A tryptophan on a helix is the most distinctive residue of this site, offering a broad aromatic ring and an NH group that can donate a hydrogen bond. It belongs to an HTH araC/xylS-type domain-containing protein from Betaproteobacteria, and the sequence here may be one domain of that protein. The binder is a nanobody (VHH). All structures are predictions, and every change in binding comes from a model's assessment of them, with nothing measured.

Target sequence: MAAQSGCTADHLSHVFARSTGEHLVAYINRLRLALAAQLLQDTSMAAKQVAWACGFASQSYFSRAFIQHHGMTPTAWRASRHTTRA

Starting nanobody: QVQLVESGGGLVQAGGSLRLSCAASGSISGIITMGWYRQAPGKQRELVAAINMFGRIKYADSVKGRFTLSRDNAKNTVYLQMNSLKPEDTAVYYCNVWTLRQYWGQGTQVTVSS

Folding the sequences together gives this model.
Amino acid sequence: MAAQSGCTADHLSHVFARSTGEHLVAYINRLRLALAAQLLQDTSMAAKQVAWACGFASQSYFSRAFIQHHGMTPTAWRASRHTTRA
Amino acid sequence: QVQLVESGGGLVQAGGSLRLSCAASGSISGIITMGWYRQAPGKQRELVAAINMFGRIKYADSVKGRFTLSRDNAKNTVYLQMNSLKPEDTAVYYCNVWTLRQYWGQGTQVTVSS
Repeated sequence: MAAQSGCTADHLSHVFARSTGEHLVAYINRLRLALAAQLLQDTSMAAKQVAWACGFASQSYFSRAFIQHHGMTPTAWRASRHTTRA
Repeated sequence: QVQLVESGGGLVQAGGSLRLSCAASGSISGIITMGWYRQAPGKQRELVAAINMFGRIKYADSVKGRFTLSRDNAKNTVYLQMNSLKPEDTAVYYCNVWTLRQYWGQGTQVTVSS
């Protein structure tokens, strides 16, 4: 029972990469960053809480990943979406 | 809409324990985080403990090692086990749930006498 979680995760990651052309970790991170963008746009949740709610262990890593994926900081993202919605 | 039912507060002596519970009902499929905040008289409401949709738990530094948050997913309920209580823990404790909206319980008083 205990070995299933470790072996299952690694096995699923390998199978996922082979079938989709994208590594499972990269796919999950893309989904986390999409959810983060939605929360920044659609809620008043503080950016620090958004990072944690989306499963990122550190705010600094989240900010770097968010910039890499969305082209701007989480703070700028929220500001630009509020401006465009007005 | 999400409805929150809190229980478990009360009066306890310093060093004692209490267990808070918060059951969520209604439109619960979109819950992103669940947890507890507290507000002492004259202070800002502060995070105590919360759990995200991935099972990761966050605690305020002042409660780490003394408080334990847990979740029963079948009942959509979170529990806050509060051990080694101090007078500084005296506050109204509020259940907090995020979906795309924020929901608060009505609050339960915890009073720790010295």

Numbering runs sequentially along each chain, with no antibody scheme applied. The tryptophan is the target's W52, distinct from the binder's N52. Swaps are always in the binder, and each variant is compared with the working design, the best so far, which begins as the starting nanobody.

The first variant swaps I to L at position 32 in CDR1 and L to S at position 100 in CDR3. The old residues rest on the target's L39 and T43, respectively. It is predicted to bind worse. The binder's L32 keeps its contact, but S100 only grazes the target's D42 and T43, so lost nonpolar surface in CDR3 is a plausible cost.

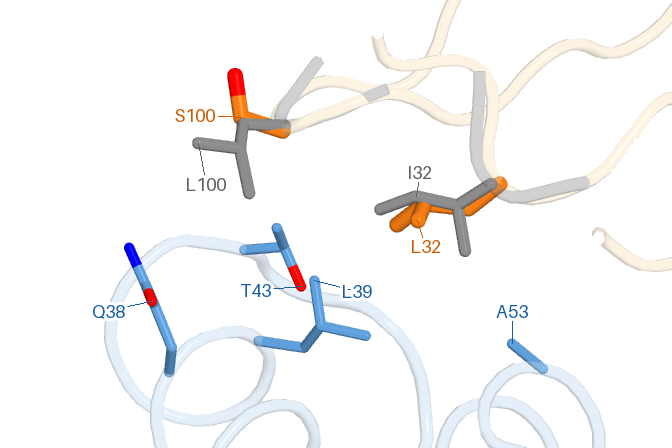
L to S at position 100 and I to L at position 32 near target Q38, L39, T43 and A53, with old side chains gray, new ones orange and target residues blue. Dashes in these pictures mark polar contacts in a single prediction; only those that persist from model to model count as bonds in the text.

Next come T to D at position 33, F to V at position 54 and I to N at position 57. The threonine lies against the target's W52 and A53, the phenylalanine covers C54 and G55, and the isoleucine has no consistent partner. The calculation disfavors this variant. The aspartate keeps only target W52, the valine keeps only G55, and the asparagine brushes W52. New contacts from the binder's I32 and M53 apparently do not offset a smaller side chain and a charge beside nonpolar surface.

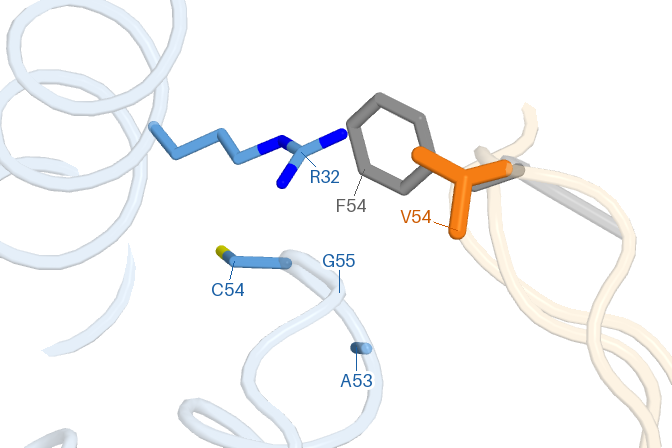
F to V at position 54, with target R32, A53, C54 and G55.

Two CDR2 swaps follow, A to V at position 50 and R to K at position 56. The alanine sits against the target's W52, while the arginine skims W52 and A57. Predicted binding is worse. The valine still meets the tryptophan and the lysine still skims it, but the binder's W98 loses target T43. The extra bulk of valine may shift how the nanobody sits.

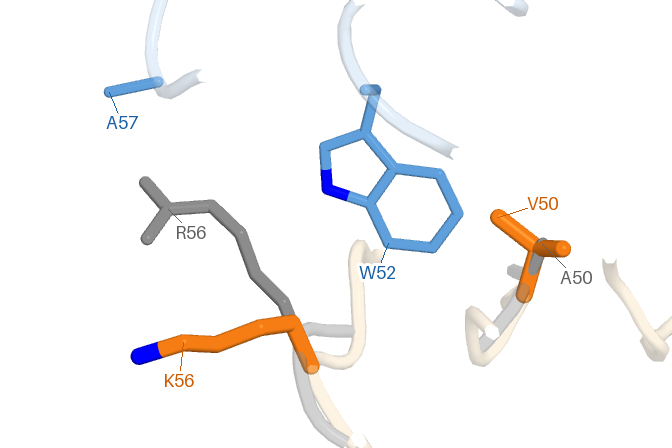
R to K at position 56 and A to V at position 50, with target W52 and A57.

Another variant combines I to V at position 32, I to V at position 51 and I to L at position 57. The first isoleucine contacts the target's L39, the second just reaches W52, and the third makes no lasting contact. This combination is disfavored by the calculation. The binder's V32 only grazes target L39 and A53, and the other two remain marginal. The shorter reach in CDR1 is the likeliest cost.

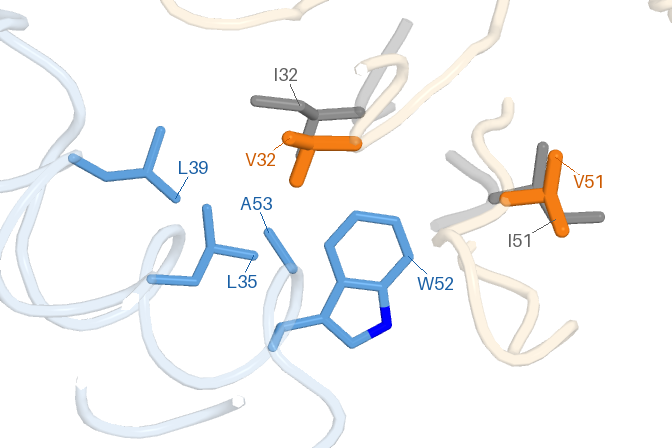
I to V at positions 32 and 51, with target L35, L39, W52 and A53.

I to N at position 32 is then paired with T to I at position 33 and N to R at position 52. The isoleucine meets the target's L39, and both the threonine and the asparagine lie against W52 and A53. The asparagine also hydrogen bonds to the backbone of target W52. The variant is predicted to bind far worse, and the model finds no dependable placement for it. A long arginine may be unable to replace that compact polar contact, though any of the swaps could contribute.

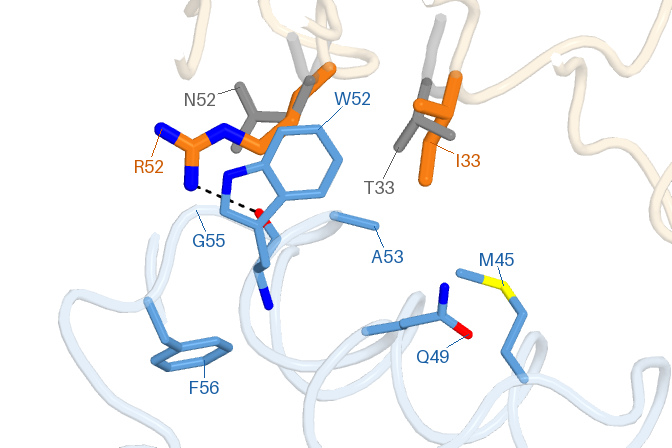
N to R at position 52 and T to I at position 33, with target M45, Q49, W52, A53, G55 and F56.

The next swaps are I to M at position 32 and L to I at position 100, replacing the residues on target L39 and T43. The calculation disfavors the pair. The methionine meets the target's L35 instead, and the isoleucine only brushes L39, D42 and T43. Both remain hydrophobic, which suggests that shape matters here too.

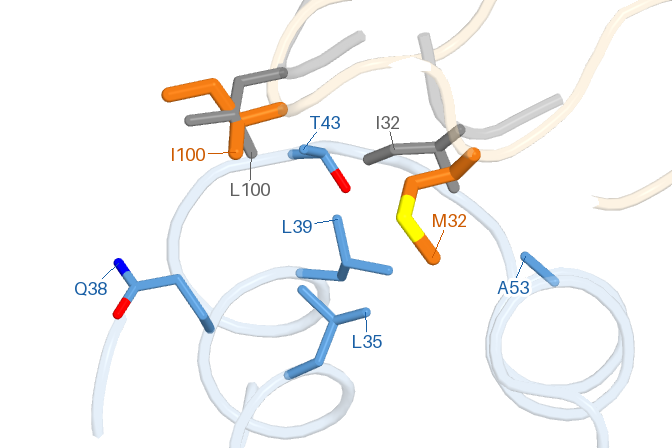
L to I at position 100 and I to M at position 32, with target L35, Q38, L39, T43 and A53.

In CDR3, a variant makes W to Y at position 98, L to V at position 100 and Q to S at position 102. The tryptophan covers the target's T43 and M45, the leucine shares T43, and the glutamine has no regular partner. Predicted binding is far worse. The docking is too uncertain to read contacts from, so the loss cannot be assigned to one swap.

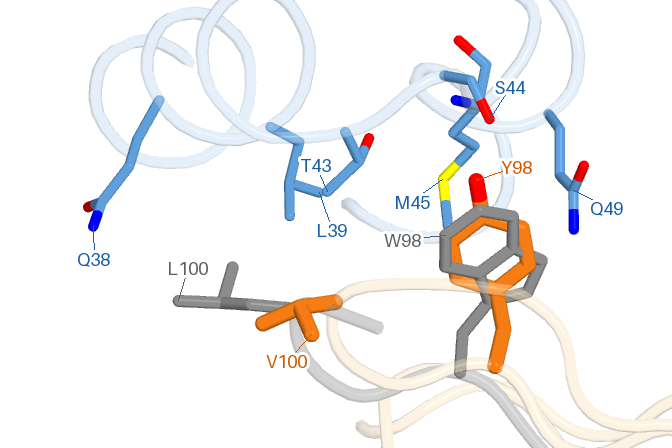
W to Y at position 98 and L to V at position 100, with target Q38, L39, T43, S44, M45 and Q49.

The following variant has I to T at position 28, R to S at position 56 and W to E at position 98. The isoleucine is not engaged, the arginine skims target W52 and A57, and the tryptophan lies on T43 and M45. It is predicted to bind worse. The serine hydrogen bonds to target W52, and the binder's I32 and L100 pick up target L35 and L39, respectively. The threonine stays unengaged and the glutamate hardly reaches T43 and M45, so replacing a ring with a charge probably outweighs those gains.

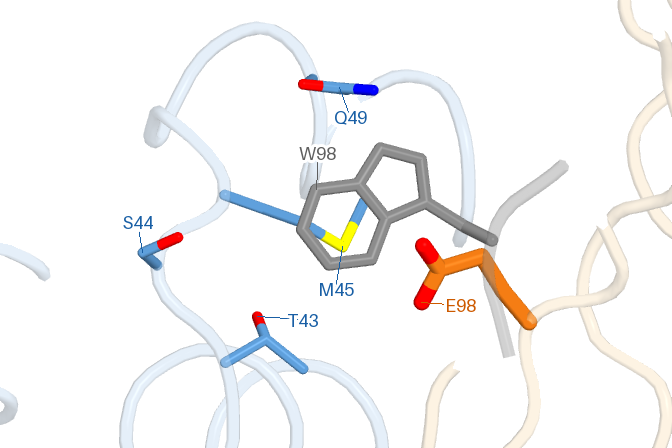
W to E at position 98, with target T43, S44, M45 and Q49.

T to F at position 33, N to D at position 52 and K to I at position 58 change three residues that all touch the target's W52, the asparagine also bonding to its backbone. The calculation strongly disfavors the variant and cannot settle on a binding arrangement. Aspartate lacks the side-chain hydrogen bond donor of asparagine, and phenylalanine may crowd the space that threonine fills. Either is a possible cause.

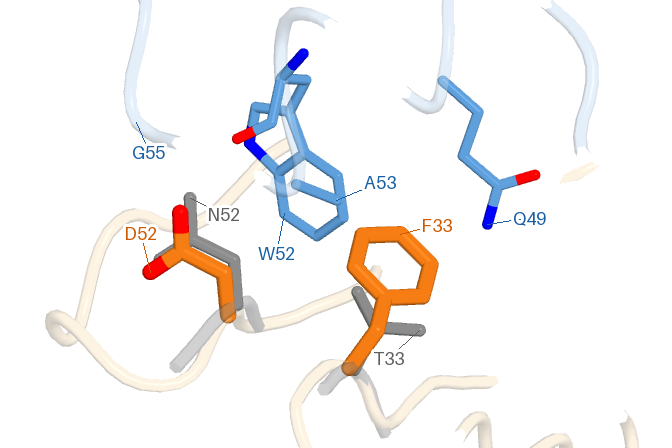
T to F at position 33 and N to D at position 52, laid onto the earlier design's pose, with target Q49, W52, A53 and G55.

Next are A to G at position 50, where the alanine's methyl meets target W52, and I to F at position 57, which has no stable contact. Predicted binding is about the same, and the working design stays. Both new residues touch the target tryptophan only lightly. The methyl may be dispensable, or the added ring may make up for it.

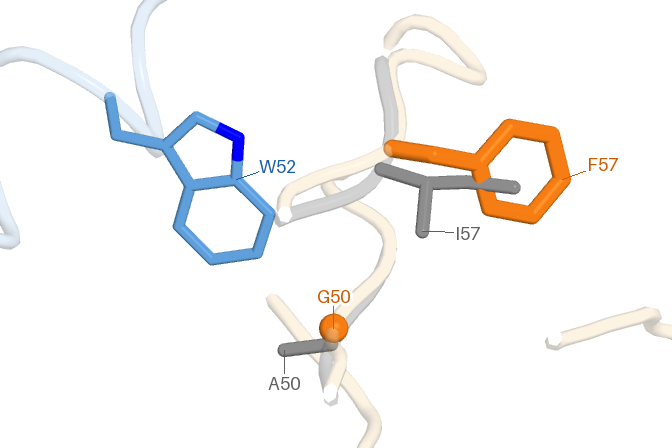
A to G at position 50 and I to F at position 57, with target W52.

A further variant takes N to I at position 52 and M to I at position 53. The asparagine holds the backbone of the target's W52, while the methionine grazes L35 and A53. It is predicted to bind far worse, with no trustworthy pose. An isoleucine side chain cannot make the hydrogen bond, which may explain the loss, although its neighbor changes too.

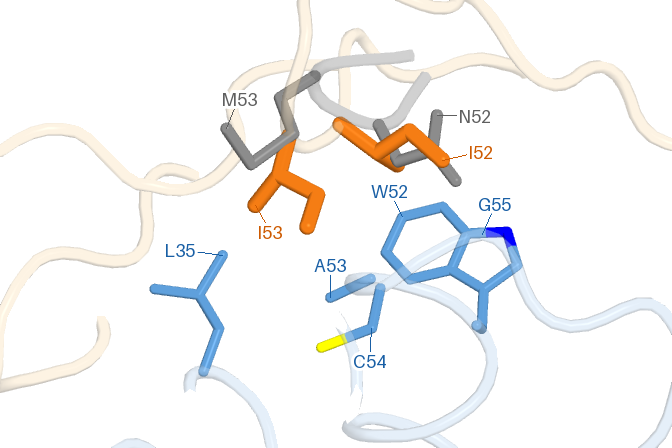
N to I at position 52 and M to I at position 53, with target L35, W52, A53, C54 and G55.

I to T at position 28 and Q to E at position 102 alter two residues without consistent target contacts. The calculation is essentially indifferent, and neither swap is kept. The new side chains are also unengaged, which fits the lack of change.

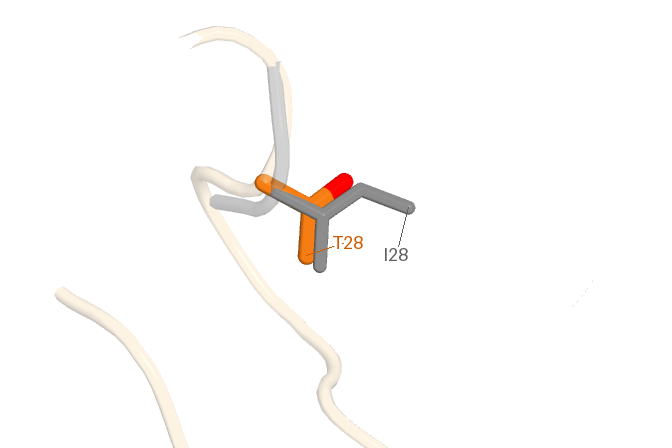
I to T at position 28, with no target residue close enough to be drawn.

The next combination is N to S at position 52, M to I at position 53 and W to T at position 98. It replaces the residues that bond to the backbone of target W52, graze L35 and A53, and cover T43 and M45. The variant is heavily disfavored by the calculation, and its placement is unreliable. Serine may be too short to stand in for asparagine, and threonine offers much less surface than tryptophan.

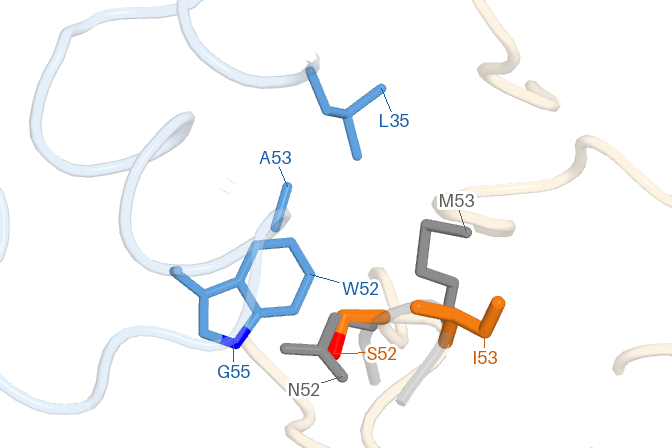
N to S at position 52 and M to I at position 53, with target L35, W52, A53 and G55.

R to S at position 56 now appears with W to Y at position 98. The arginine skims the target's W52 and A57, and the tryptophan rests on T43 and M45. This variant is predicted to bind better and becomes the working design. The serine hydrogen bonds to target W52, the tyrosine keeps T43 and M45, and the binder's I32 and L100 gain target L35 and L39, respectively. The earlier variant with this serine and a glutamate at position 98 fared worse, which suggests that the ring matters. The tyrosine's earlier poor showing may have come from its companion swaps.

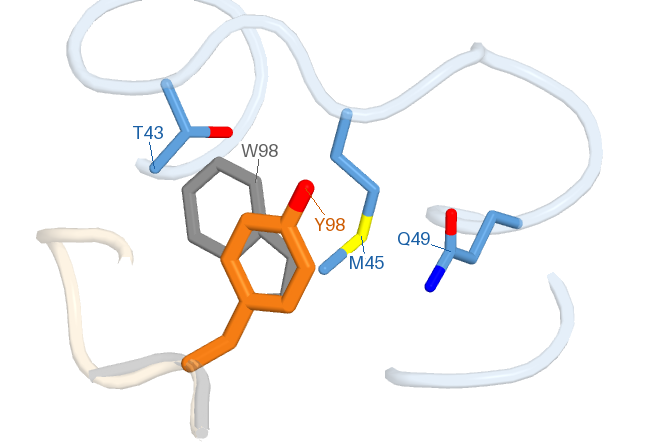
W to Y at position 98, with the old binder laid onto the new pose and target T43, M45 and Q49 drawn.

On this background come I to V at position 51 and L to M at position 100. The isoleucine just reaches the target's W52, and the leucine now lies against Q38 and L39. Predicted binding is far worse. The valine and methionine touch the same target residues as their predecessors, so the contacts do not explain the drop.

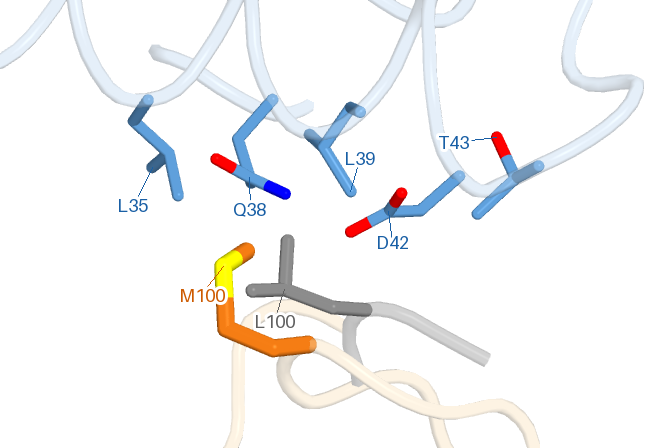
L to M at position 100, with target L35, Q38, L39, D42 and T43.

Another variant joins I to V at position 51, K to F at position 58 and Q to E at position 102. The isoleucine grazes target W52, the lysine lies along it, and the glutamine is unengaged. The calculation favors this variant, and all three swaps enter the working design. The phenylalanine spans the target's Q49 and W52, the glutamate meets T43, and the valine remains marginal. The binder's T33, L47 and Y98 gain target M45, Q49 and L39, respectively, while its I32, Y98 and L100 lose target L39, M45 and Q38.

A ring beside the target tryptophan is a plausible source of the gain, though no variant isolates it. Since the valine is tolerated here, the methionine at position 100 is the likelier cause of the preceding drop.

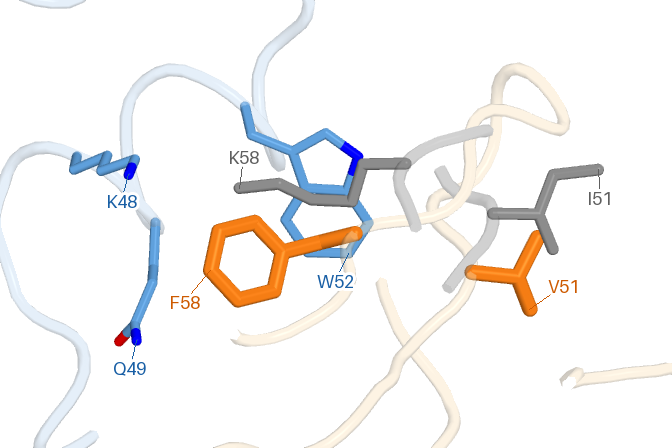
K to F at position 58 and I to V at position 51, with target K48, Q49 and W52.

N to H at position 52, Y to L at position 98 and L to F at position 100 follow. The asparagine still bonds to the backbone of target W52. The tyrosine now contacts the target's L39, D42 and T43 and hydrogen bonds to D42, while the leucine only brushes L35, Q38 and D42. The variant is predicted to bind far worse and has no clear docking position. Disturbing hydrogen bonds in both CDR2 and CDR3 could account for this.

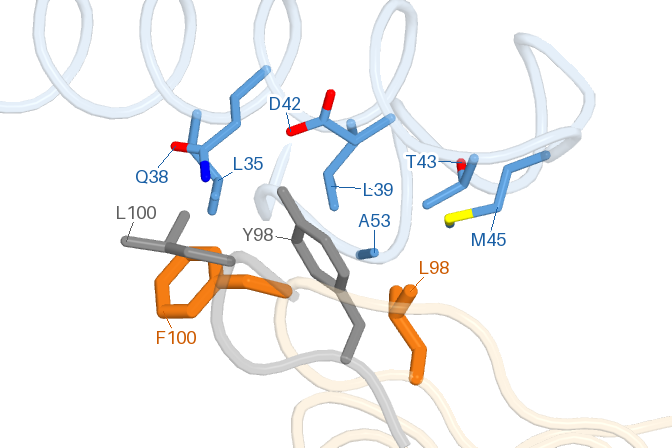
Y to L at position 98 and L to F at position 100, with target L35, Q38, L39, D42, T43, M45 and A53.

Next, S to L at position 56 accompanies I to K at position 57. The serine hydrogen bonds with target W52, including through backbone, and the isoleucine touches it lightly. The pair is disfavored by the calculation. Both new residues merely graze the tryptophan. The binder's T33, F58 and Y98 lose target M45, Q49 and L39, respectively, though its I32, Y37 and M53 find new partners. Losing the serine's hydrogen bonds probably lets the interface slip.

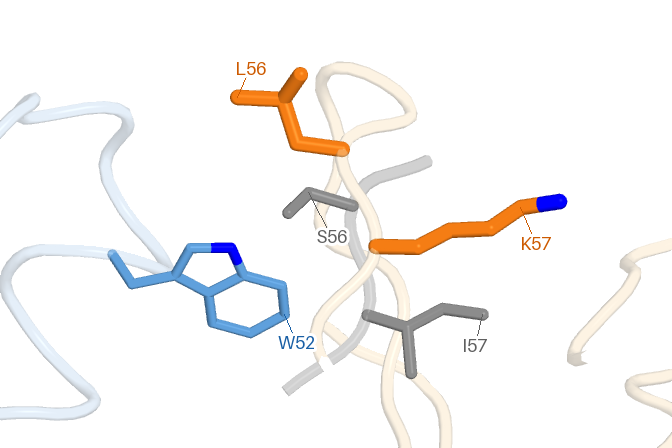
S to L at position 56 and I to K at position 57, with target W52.

A to R at position 50 is combined with I to V at position 57 and L to V at position 100. The alanine sits against target W52, the isoleucine grazes it, and the leucine brushes L35, Q38 and D42. Predicted binding is far worse, and no pose is convincing. Arginine probably cannot fit the alanine's space, although valine at position 100 also appears in an earlier variant with a large predicted loss.

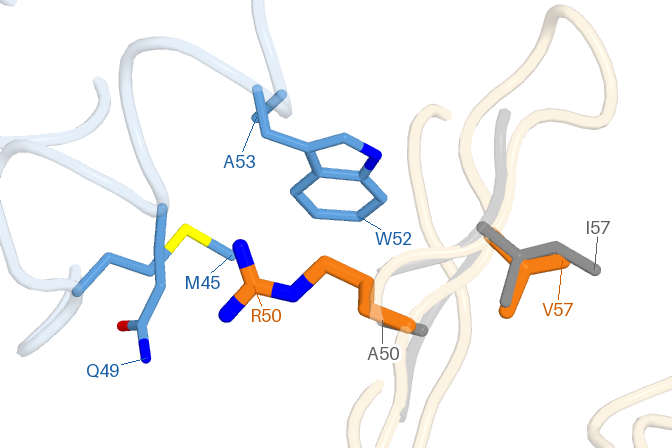
A to R at position 50 and I to V at position 57, laid onto the earlier design's pose, with target M45, Q49, W52 and A53.

The best design overall carries I to V at position 51, R to S at position 56, K to F at position 58, W to Y at position 98 and Q to E at position 102. It is predicted to bind far better than the starting nanobody, with moderate confidence in the modelled interface.

Final nanobody: QVQLVESGGGLVQAGGSLRLSCAASGSISGIITMGWYRQAPGKQRELVAAVNMFGSIFYADSVKGRFTLSRDNAKNTVYLQMNSLKPEDTAVYYCNVYTLREYWGQGTQVTVSS

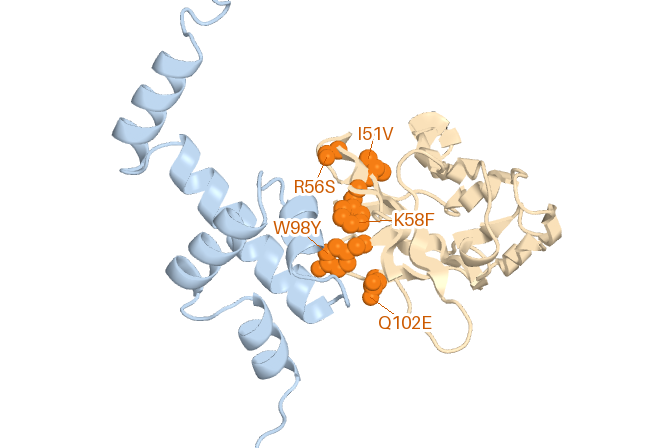
The whole final complex, with the target pale blue, the binder pale orange and the side chains that differ from the start as orange spheres.

The predictions favor a binder that surrounds the target's W52 with compact side chains and an adjacent ring. On the binder, that means a small residue at position 50, threonine at 33, asparagine at 52 for the backbone hydrogen bond, serine at 56 for further hydrogen bonding, and phenylalanine at 58 reaching across to target Q49, which framework L47 also meets. Around this core, they favor the binder's F54 over target C54 and G55, I32 against target L35, and Y98 against target L39, D42 and T43, with a hydrogen bond to D42. Leucine is worth keeping at position 100 despite its light final contacts, since every variant replacing it is disfavored.

The calculation argues most consistently against replacing the binder's N52, as every such variant loses a reliable pose. It also discourages bulk at position 50, an acidic or bulky residue at 33, leucine at 56 and a nonaromatic residue at 98. Binder positions 28 and 57 appear to contribute little directly. Because every variant combines swaps, these single-position preferences remain inferences from the predictions.